Side-chain changes in a minibinder against HPr

The target is the phosphocarrier protein HPr of the phosphotransferase system, from Eubacteriales: MERKVTIVNASGLHARPAGMFVKKASEFKSSVEIEFNGKKINAKSIMGVMSLGLAKGNEIKIIANGEDAQSALDALVALVESGFGE

The starting design is a helical minibinder of 75 residues: SKEEELERALEIIKEKDPELYERWKNVIKILYSISPEERKEIVKLMNKYEKEEFEELIRFLRRNGLHKAAQRLQQ

Modelled complex:
């Protein structure tokens, strides 16, 4: 199960937004990955998320697998689209 | 300077351990670019969820004489 979403906040998936994303993803039992430019990483890893170097305007694919995958995608897409409170 | 410290650390990591470099290059750049308060928060998350990986980086830095970089990242 997967969703595409575009980074909209000025700082991108930097420090605080990355921490917020990882904490949110970790609330779900499903596995969650981010795919960007052919690279796929564990969305529950702060090191993985920050390693992507995501900036405003980058389109990513969020991939979730598990019982609560739909809920995970809904929450994470909403978080990204909100701009992480920026 | 902090910028020279970062550049030297990245050069040595890339030269001696290309796999570690690819794993950490973006993360280290980000950790150097953010406020000390934000860095401390991210380091707490790494110590909670990725402790062994983070300790490996710190040991590498110290082993190669990059003590200022190691200190900054441990905060």
């Amino acid at each position: 199960m997967e969703r595409k979403v575009t980074i909209v906040n000025a700082s991108g998936l930097h420090a605080r937004p990355a921490g917020m994303f990882v904490k949110k993803a970790s609330e779900f039992k499903s596995s969650v990955e981010i795919e960007f430019n052919g690279k796929k990483i564990n969305a529950k890893s702060i090191m993985g998320v920050m390693s992507l170097g995501l900036a405003k305007g980058n389109e990513i694919k969020i991939i979730a697998n598990g019982e609560d995958a739909q809920s995970a995608l809904d929450a994470l897409v909403a978080l990204v689209e909100s701009g992480f409170g920026e | 300077s902090k910028e020279e410290e970062l550049e030297r650390a990245l050069e040595i990591i890339k030269e001696k351990d290309p796999e570690l470099y690819e794993r950490w290059k973006n993360v280290i750049k980000i950790l150097y670019s953010i406020s000390p308060e934000e860095r401390k928060e991210i380091v707490k998350l790494m110590n909670k969820y990725e402790k062994e990986e983070f300790e490996e980086l710190i040991r590498f830095l110290r082993r190669n004489g990059l003590h200022k970089a190691a200190q900054r990242l441990q905060q």

The site on the target includes Ala15, Gly19, Lys23, Ile46, Met47, Gly48, Met50, Ser51 and Leu52 in helices. Leu13, His14, Lys44, Ser45 and Gly53 lie in loops, and Lys39, Ile41 and Asn42 in strands.

Every structure and binding outcome here comes from prediction, and none has been measured. Each mutant is built on, and compared with, the best design so far, called the reference. At first this is the starting design, which cannot be placed on the target with confidence.

Mutant 1. What Met46Phe does to predicted binding, relative to the reference, is essentially nothing. The change puts a rigid aromatic ring in place of a flexible side chain in the binder's loop between helices 3 and 4. Neither version settles reliably on the target, so there are no contacts to compare. The reference stays.

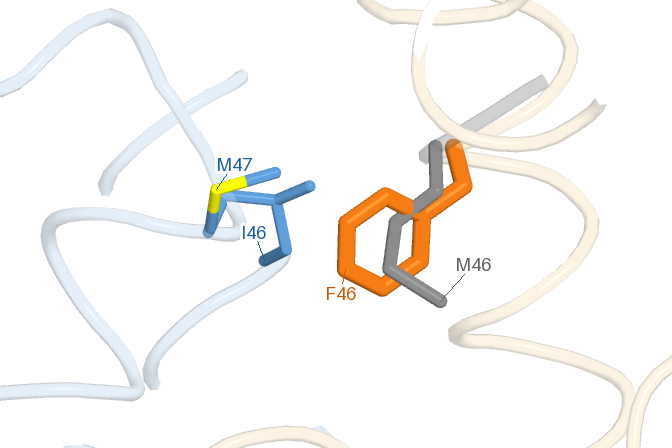
Met46Phe with the target's Ile46 and Met47, showing the old side chain in gray, the new one in orange and target residues in blue. The close-ups each come from a single predicted structure, whose polar contacts are dashed; the text counts only contacts that most of the models share.

Mutant 2. If Glu38Ser is engineered into the binder, the target is predicted to find it a looser partner. Helix 3 loses a negative charge, and serine generally favors a helix less than glutamate does. Either could matter, but with the binder's placement still uncertain, the cause is unknown. Glu38 is kept.

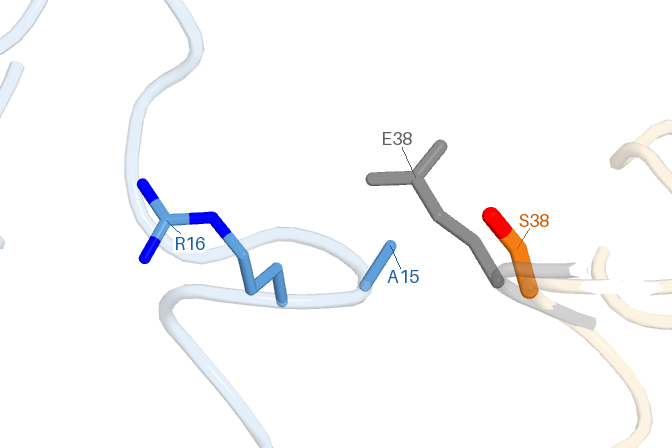
Glu38Ser with the target's Ala15 and Arg16.

Mutant 3. One would expect Arg23Lys to bind the target about as tightly as the reference does. This conservative change in the binder's helix 2 keeps a long, positively charged side chain. No trustworthy binding arrangement emerges with either residue, and the change is set aside.

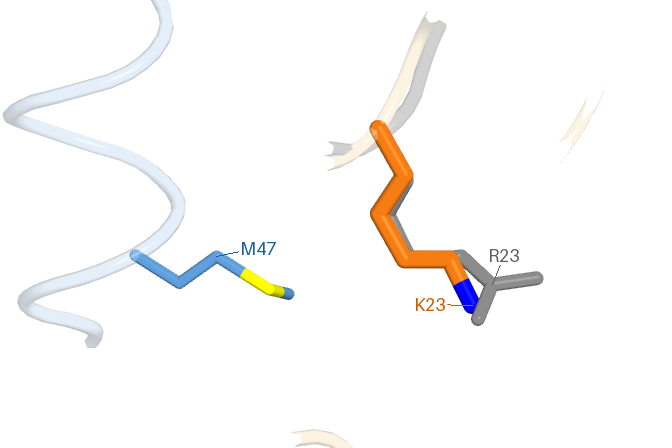
Arg23Lys with the target's Met47.

Mutant 4. For Ile30Glu with Leu45Glu, the predicted change in binding is next to none. This mutant does, however, take up a defined position. Glu30, in the binder's helix 2, lies against the target's His14 and Met50 and hydrogen bonds to the backbone of Ala15. Glu45, in helix 3, touches the target's Lys23 and Ile46. The cost of bringing charges against nonpolar side chains may offset what these contacts offer, though the two changes cannot be judged separately. Neither is carried forward.

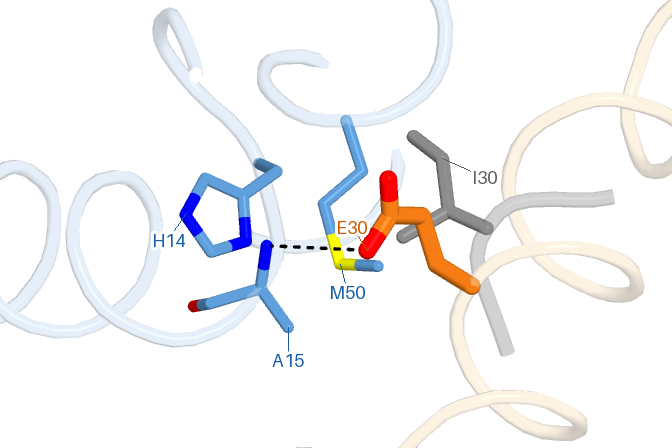
Ile30Glu with the target's His14, Ala15 and Met50.

Mutant 5. Basically, Glu50Gln pushes predicted binding downward. Glutamine keeps the length of this side chain in the binder's helix 4 but removes its charge. That suggests the charge is useful, although neither version gives dependable contacts to support the idea. The reference is unchanged.

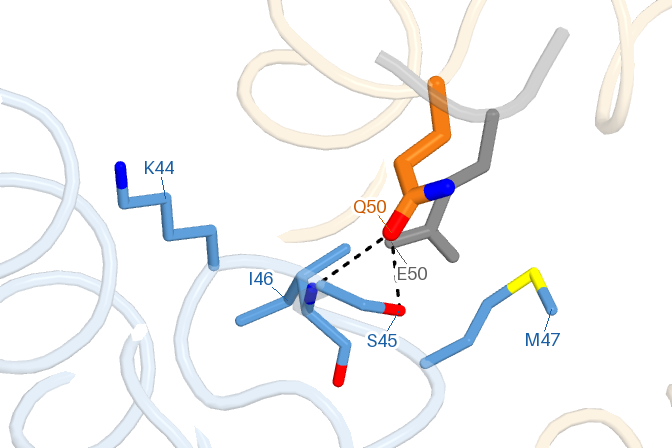
Glu50Gln with the target's Lys44, Ser45, Ile46 and Met47.

Mutant 6. The mutant combining Ile42Glu and Glu50Leu is predicted to lose affinity for the target. It adds a charge at a hydrophobic position in the binder's helix 3 and removes one from helix 4. The complex remains ill defined, and this result alone cannot assign the loss to either change. Both are dropped.

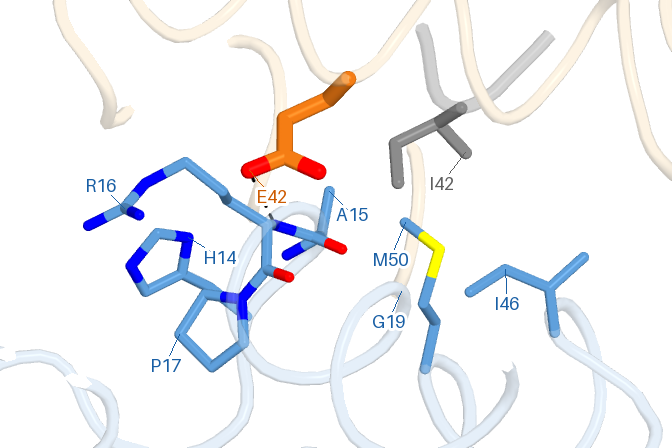
Ile42Glu with target residues including Ala15, Arg16, Ile46 and Met50.

Mutant 7. What Ile42Tyr and Glu50Gln together do to predicted binding is reduce it. The binder gains a bulky aromatic ring in helix 3, again without finding a reliable seat on the target. Glu50Gln is already unfavorable alone, so we learn only that tyrosine fails to rescue it. The pair is discarded.

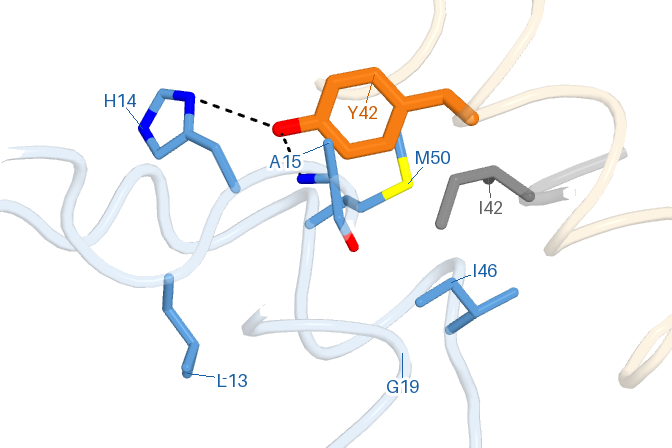
Ile42Tyr with target residues including His14, Ala15, Ile46 and Met50.

Mutant 8. With Glu50Leu alone engineered into the binder, the target is expected to find it a looser partner. Leucine suits a helix but has no charge and no side-chain hydrogen bonds to offer. There are still no firm contacts to read. This change could account for the loss in mutant 6, leaving the effect of Ile42Glu unknown. Glu50 remains.

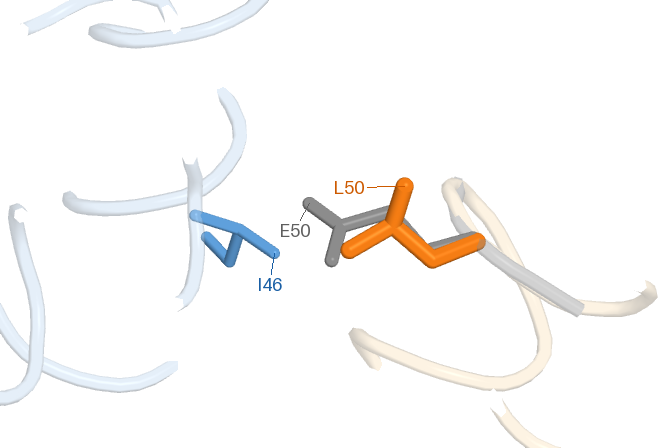
Glu50Leu with the target's Ile46, the old binder being laid onto the new pose.

Mutant 9. One would expect Leu45Ile to hold the target about as well as the reference. The side chain in the binder's helix 3 keeps its size and hydrophobic character, and only its branch point moves. The binder's placement is as uncertain as before, and Leu45 stays.

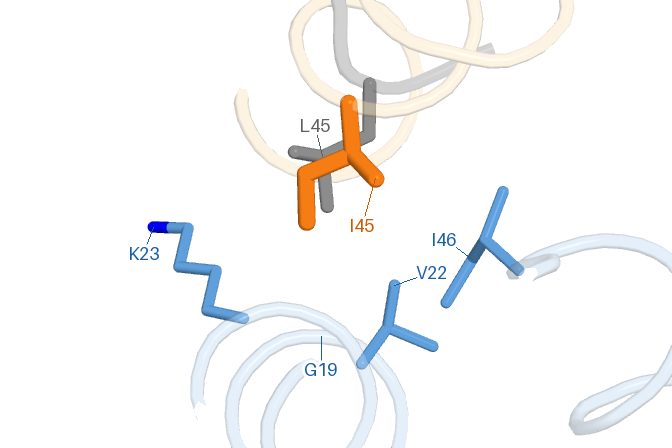
Leu45Ile with the target's Gly19, Val22, Lys23 and Ile46.

Mutant 10. For Leu31Arg, the computed change in binding is a decrease. A long, charged side chain replaces a hydrophobic one in the binder's helix 2. It might disturb the binder's own packing, but there is no credible interface before or after to explain the result. The change is rejected.

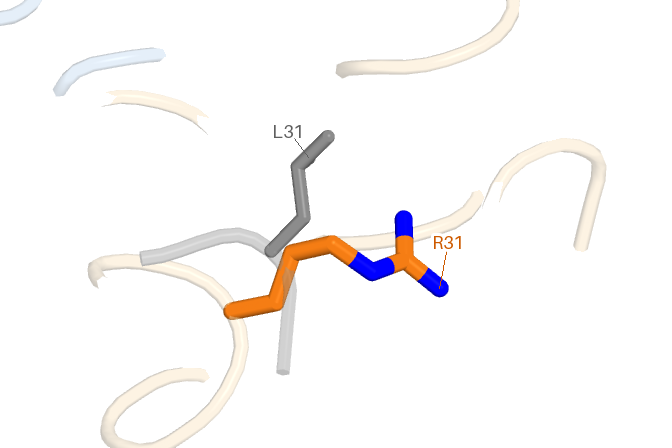
Leu31Arg, with the old binder laid onto the new pose and no target residue near enough to draw.

Mutant 11. In short, Glu50Tyr moves modelled binding downward. Tyrosine brings a ring and a hydroxyl to helix 4, yet the binder still does not dock convincingly. Glutamine, leucine and tyrosine differ widely in shape, so their shared lack of negative charge is a plausible reason that all fare worse. The reference stands.

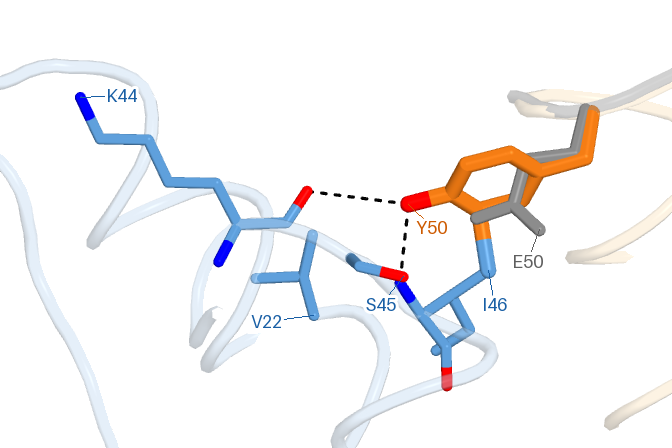
Glu50Tyr with the target's Val22, Lys44, Ser45 and Ile46, the old binder being laid onto the new pose.

Mutant 12. The Glu50Asp mutant is predicted to gain a great deal of affinity for the target. The previously unplaced binder now docks in a defined way. Its Asp50 nestles against the target's Ser45 and Ile46, hydrogen bonding to Ser45 and to the backbone of Ile46 and Met47.

These last two target residues begin a helix. At a helix's amino end, backbone NH groups lack their usual partners and carry partial positive charge, which suits a carboxylate. Aspartate is one methylene shorter than glutamate and probably presents the same charge at a better distance. This mutant becomes the reference.

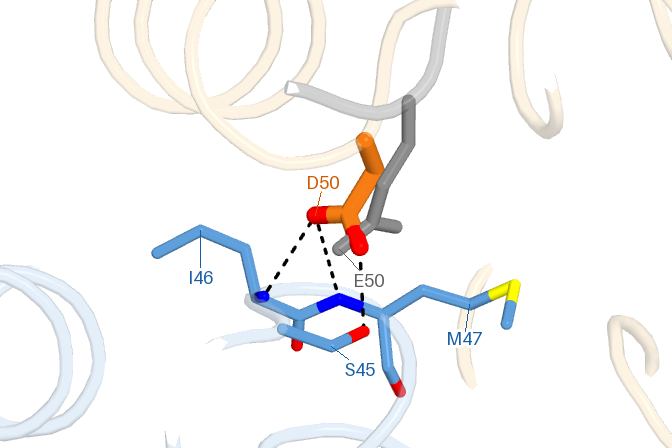
Glu50Asp with the target's Ser45, Ile46 and Met47.

Mutant 13. What Met46Phe does to predicted binding, now in the Asp50 background, is reduce it. The binder's loop methionine touches the target's Ile46, whereas phenylalanine reaches Met47 and Met50 as well. More contact need not mean a better fit, and the stiff ring may crowd this patch. The same change is neutral in mutant 1, perhaps because there is no settled interface there to disturb. Met46 is retained.

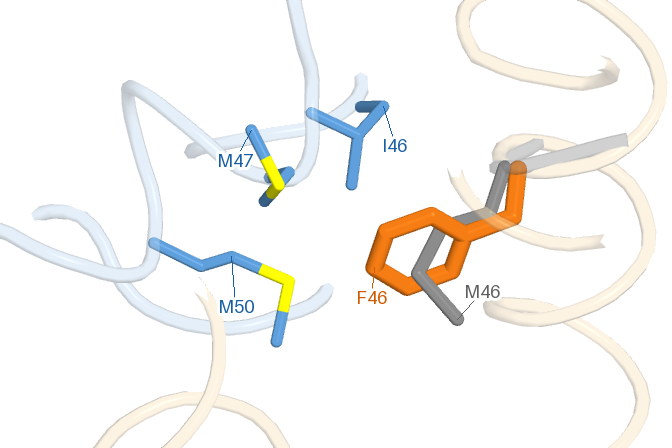
Met46Phe with the target's Ile46, Met47 and Met50.

Mutant 14. If Ile30Tyr is built into the binder, the target is predicted to find it a looser partner. Ile30, in helix 2, rests on the target's Met50. Tyrosine keeps that contact and extends to the target's His14, so lost contacts do not explain the decline. The ring may simply be too bulky here. Ile30 is kept.

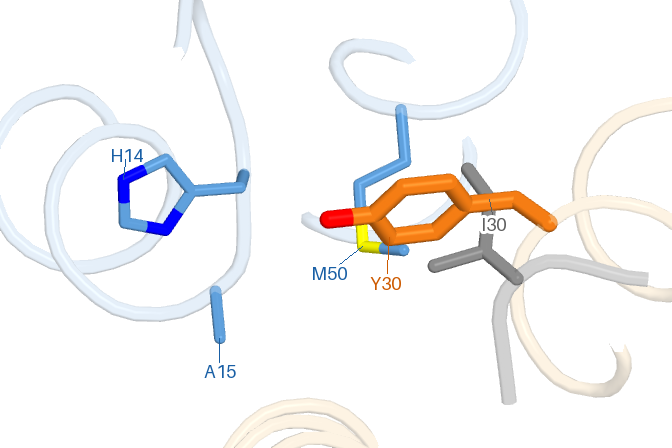
Ile30Tyr with the target's His14, Ala15 and Met50.

Mutant 15. One would expect Ile42Val with Met46Phe to bind more weakly than the reference. The binder's Val42, like the isoleucine before it, meets the target's Ala15 and Met50. Phe46 again spreads from the target's Ile46 to Met47 and Met50, and the binder's Arg23 picks up a contact with Met47. Since Met46Phe is unfavorable by itself in this background, it is the likelier cause. This pair is not adopted.

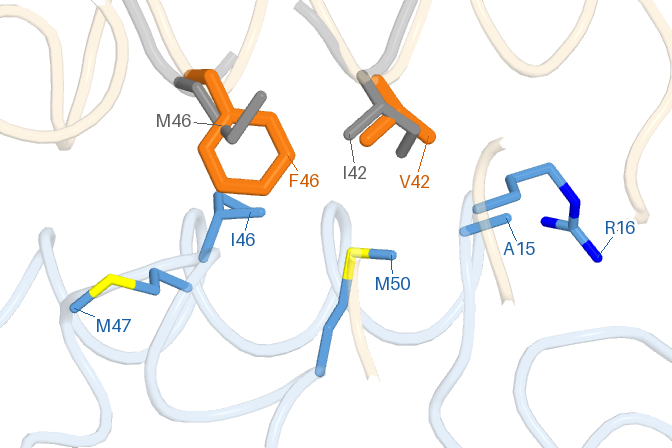
Ile42Val and Met46Phe with the target's Ala15, Arg16, Ile46, Met47 and Met50.

Mutant 16. For Tyr49Trp with Asp50Asn, the predicted change in binding is a large decrease. In the reference, Tyr49 in helix 4 lies against the target's Val22, Lys23, Ser26 and Ile46, while Asp50 hydrogen bonds to the target's Ser45 and the backbone just after it. The mutant has no dependable placement at all. Asparagine has aspartate's size without its charge, so the loss fits a need for a carboxylate, but the larger tryptophan could also be responsible. Both changes are dropped.

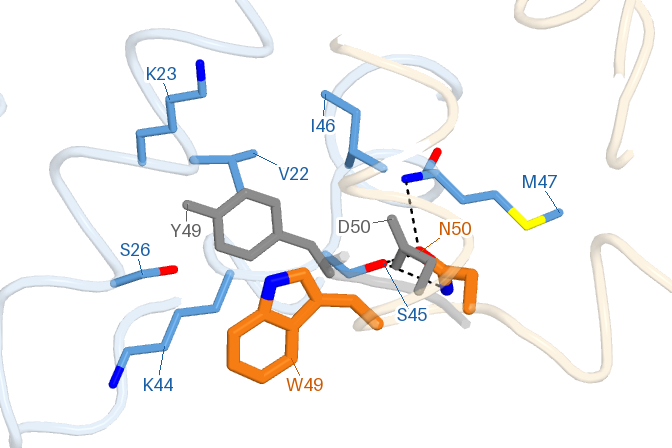
Tyr49Trp and Asp50Asn with the target's Val22, Lys23, Ser26, Ser45, Ile46 and Met47.

Mutant 17. Basically, Ile42Val with Leu57Phe pushes predicted binding upward. The binder's Val42 preserves the contacts with the target's Ala15 and Met50, and position 57, in helix 4, makes no lasting contact with the target as either residue. Elsewhere, the binder's Ile30 gains the target's His14 and its Ile34 gains Ala15, while its Tyr49 leaves the target's Ile46. A smaller side chain at the interface and a larger one away from it may reseat the helices, but neither change is tested alone. Both enter the reference.

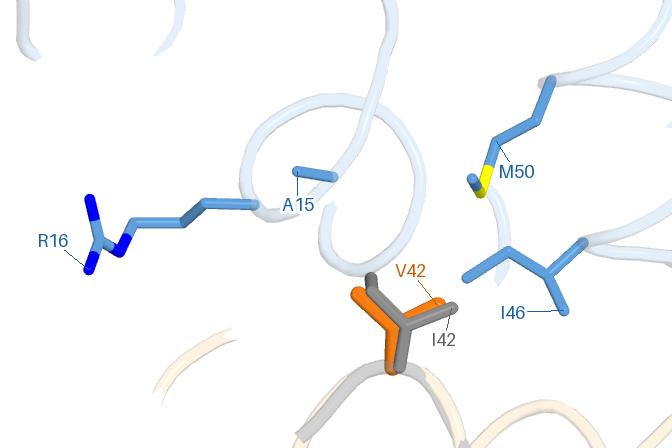
Ile42Val with the target's Ala15, Arg16, Ile46 and Met50.

Mutant 18. The Tyr49Glu mutant is expected to gain substantially in affinity. The binder's Tyr49 leans on the target's Val22 and Ser26, whereas glutamate has no persistent partner on the target, so any benefit seems indirect. The binder's Ser33 now hydrogen bonds to the target's His14, its Ile30 reaches Ala15, and its Val42 trades Ala15 for Ile46. Meanwhile, the binder's Met46 loses the target's Ile46, and Asp50 gives up its bond to the Met47 backbone. Removing the ring may let the binder settle more comfortably, a reading compatible with the poor showing of the tryptophan-bearing mutant 16. The change is kept.

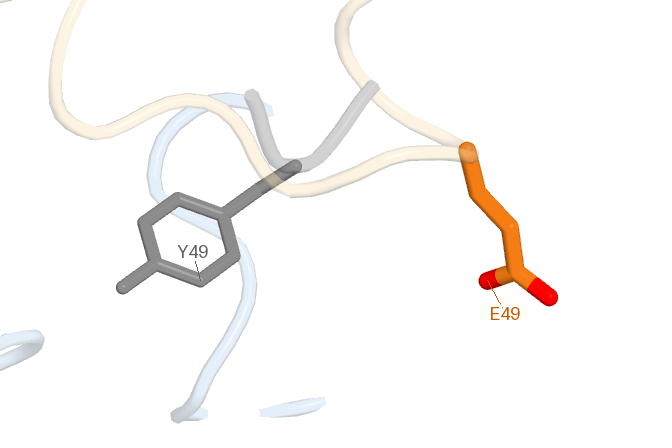
Tyr49Glu, with the old binder laid onto the new pose and no target residue near enough to draw.

The best design overall carries Ile42Val, Tyr49Glu, Glu50Asp and Leu57Phe. It is predicted to bind far better than the starting design, through a confidently modelled interface.

Its sequence is: SKEEELERALEIIKEKDPELYERWKNVIKILYSISPEERKEVVKLMNKEDKEEFEEFIRFLRRNGLHKAAQRLQQ

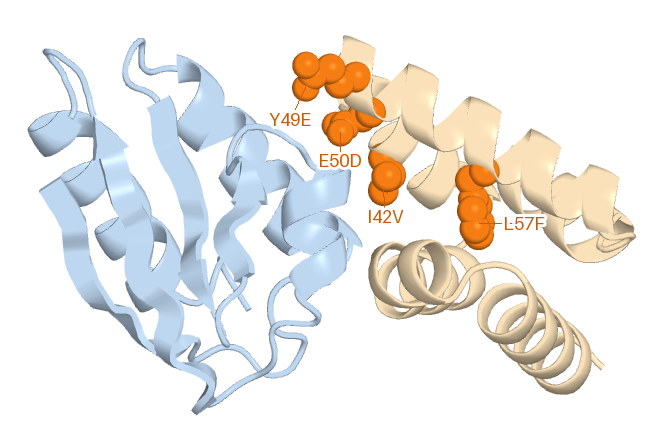
The whole final complex, with the target pale blue, the binder pale orange and the side chains that differ from the start as orange spheres.

What the predictions favor for this target is, above all, a short, negatively charged side chain at binder position 50. Asp50 hydrogen bonds to the target's Ser45 and the backbone of Ile46. Glutamate fares much worse there, and glutamine, leucine and tyrosine worse still.

They also favor moderately sized hydrophobic side chains over the neighboring surface. The binder's Ile30 covers the target's His14, Ala15 and Met50, and its Ile34 adds to the contact with Ala15. Its Val42 meets the target's Ile46 and Met50, its Leu45 meets Gly19, Lys23 and Ile46, and its Met46 meets Met47. Along helix 2, the binder's Trp24 touches the target's Met47, and Val27 touches Met47, Met50 and Ser51. Small polar residues complete the interface, with the binder's Asn26 bonding to the target's Ser51 backbone and Ser33 to His14. Of these, positions 24, 26, 27, 33 and 34 are never varied, so their roles rest on the modelled contacts alone.

The predictions argue against removing the charge at binder position 50, and against the aromatic rings tried at 30 and 46, even though these touch more of the target. At position 49 they favor a glutamate that stays clear of the target over a tyrosine that rests on it.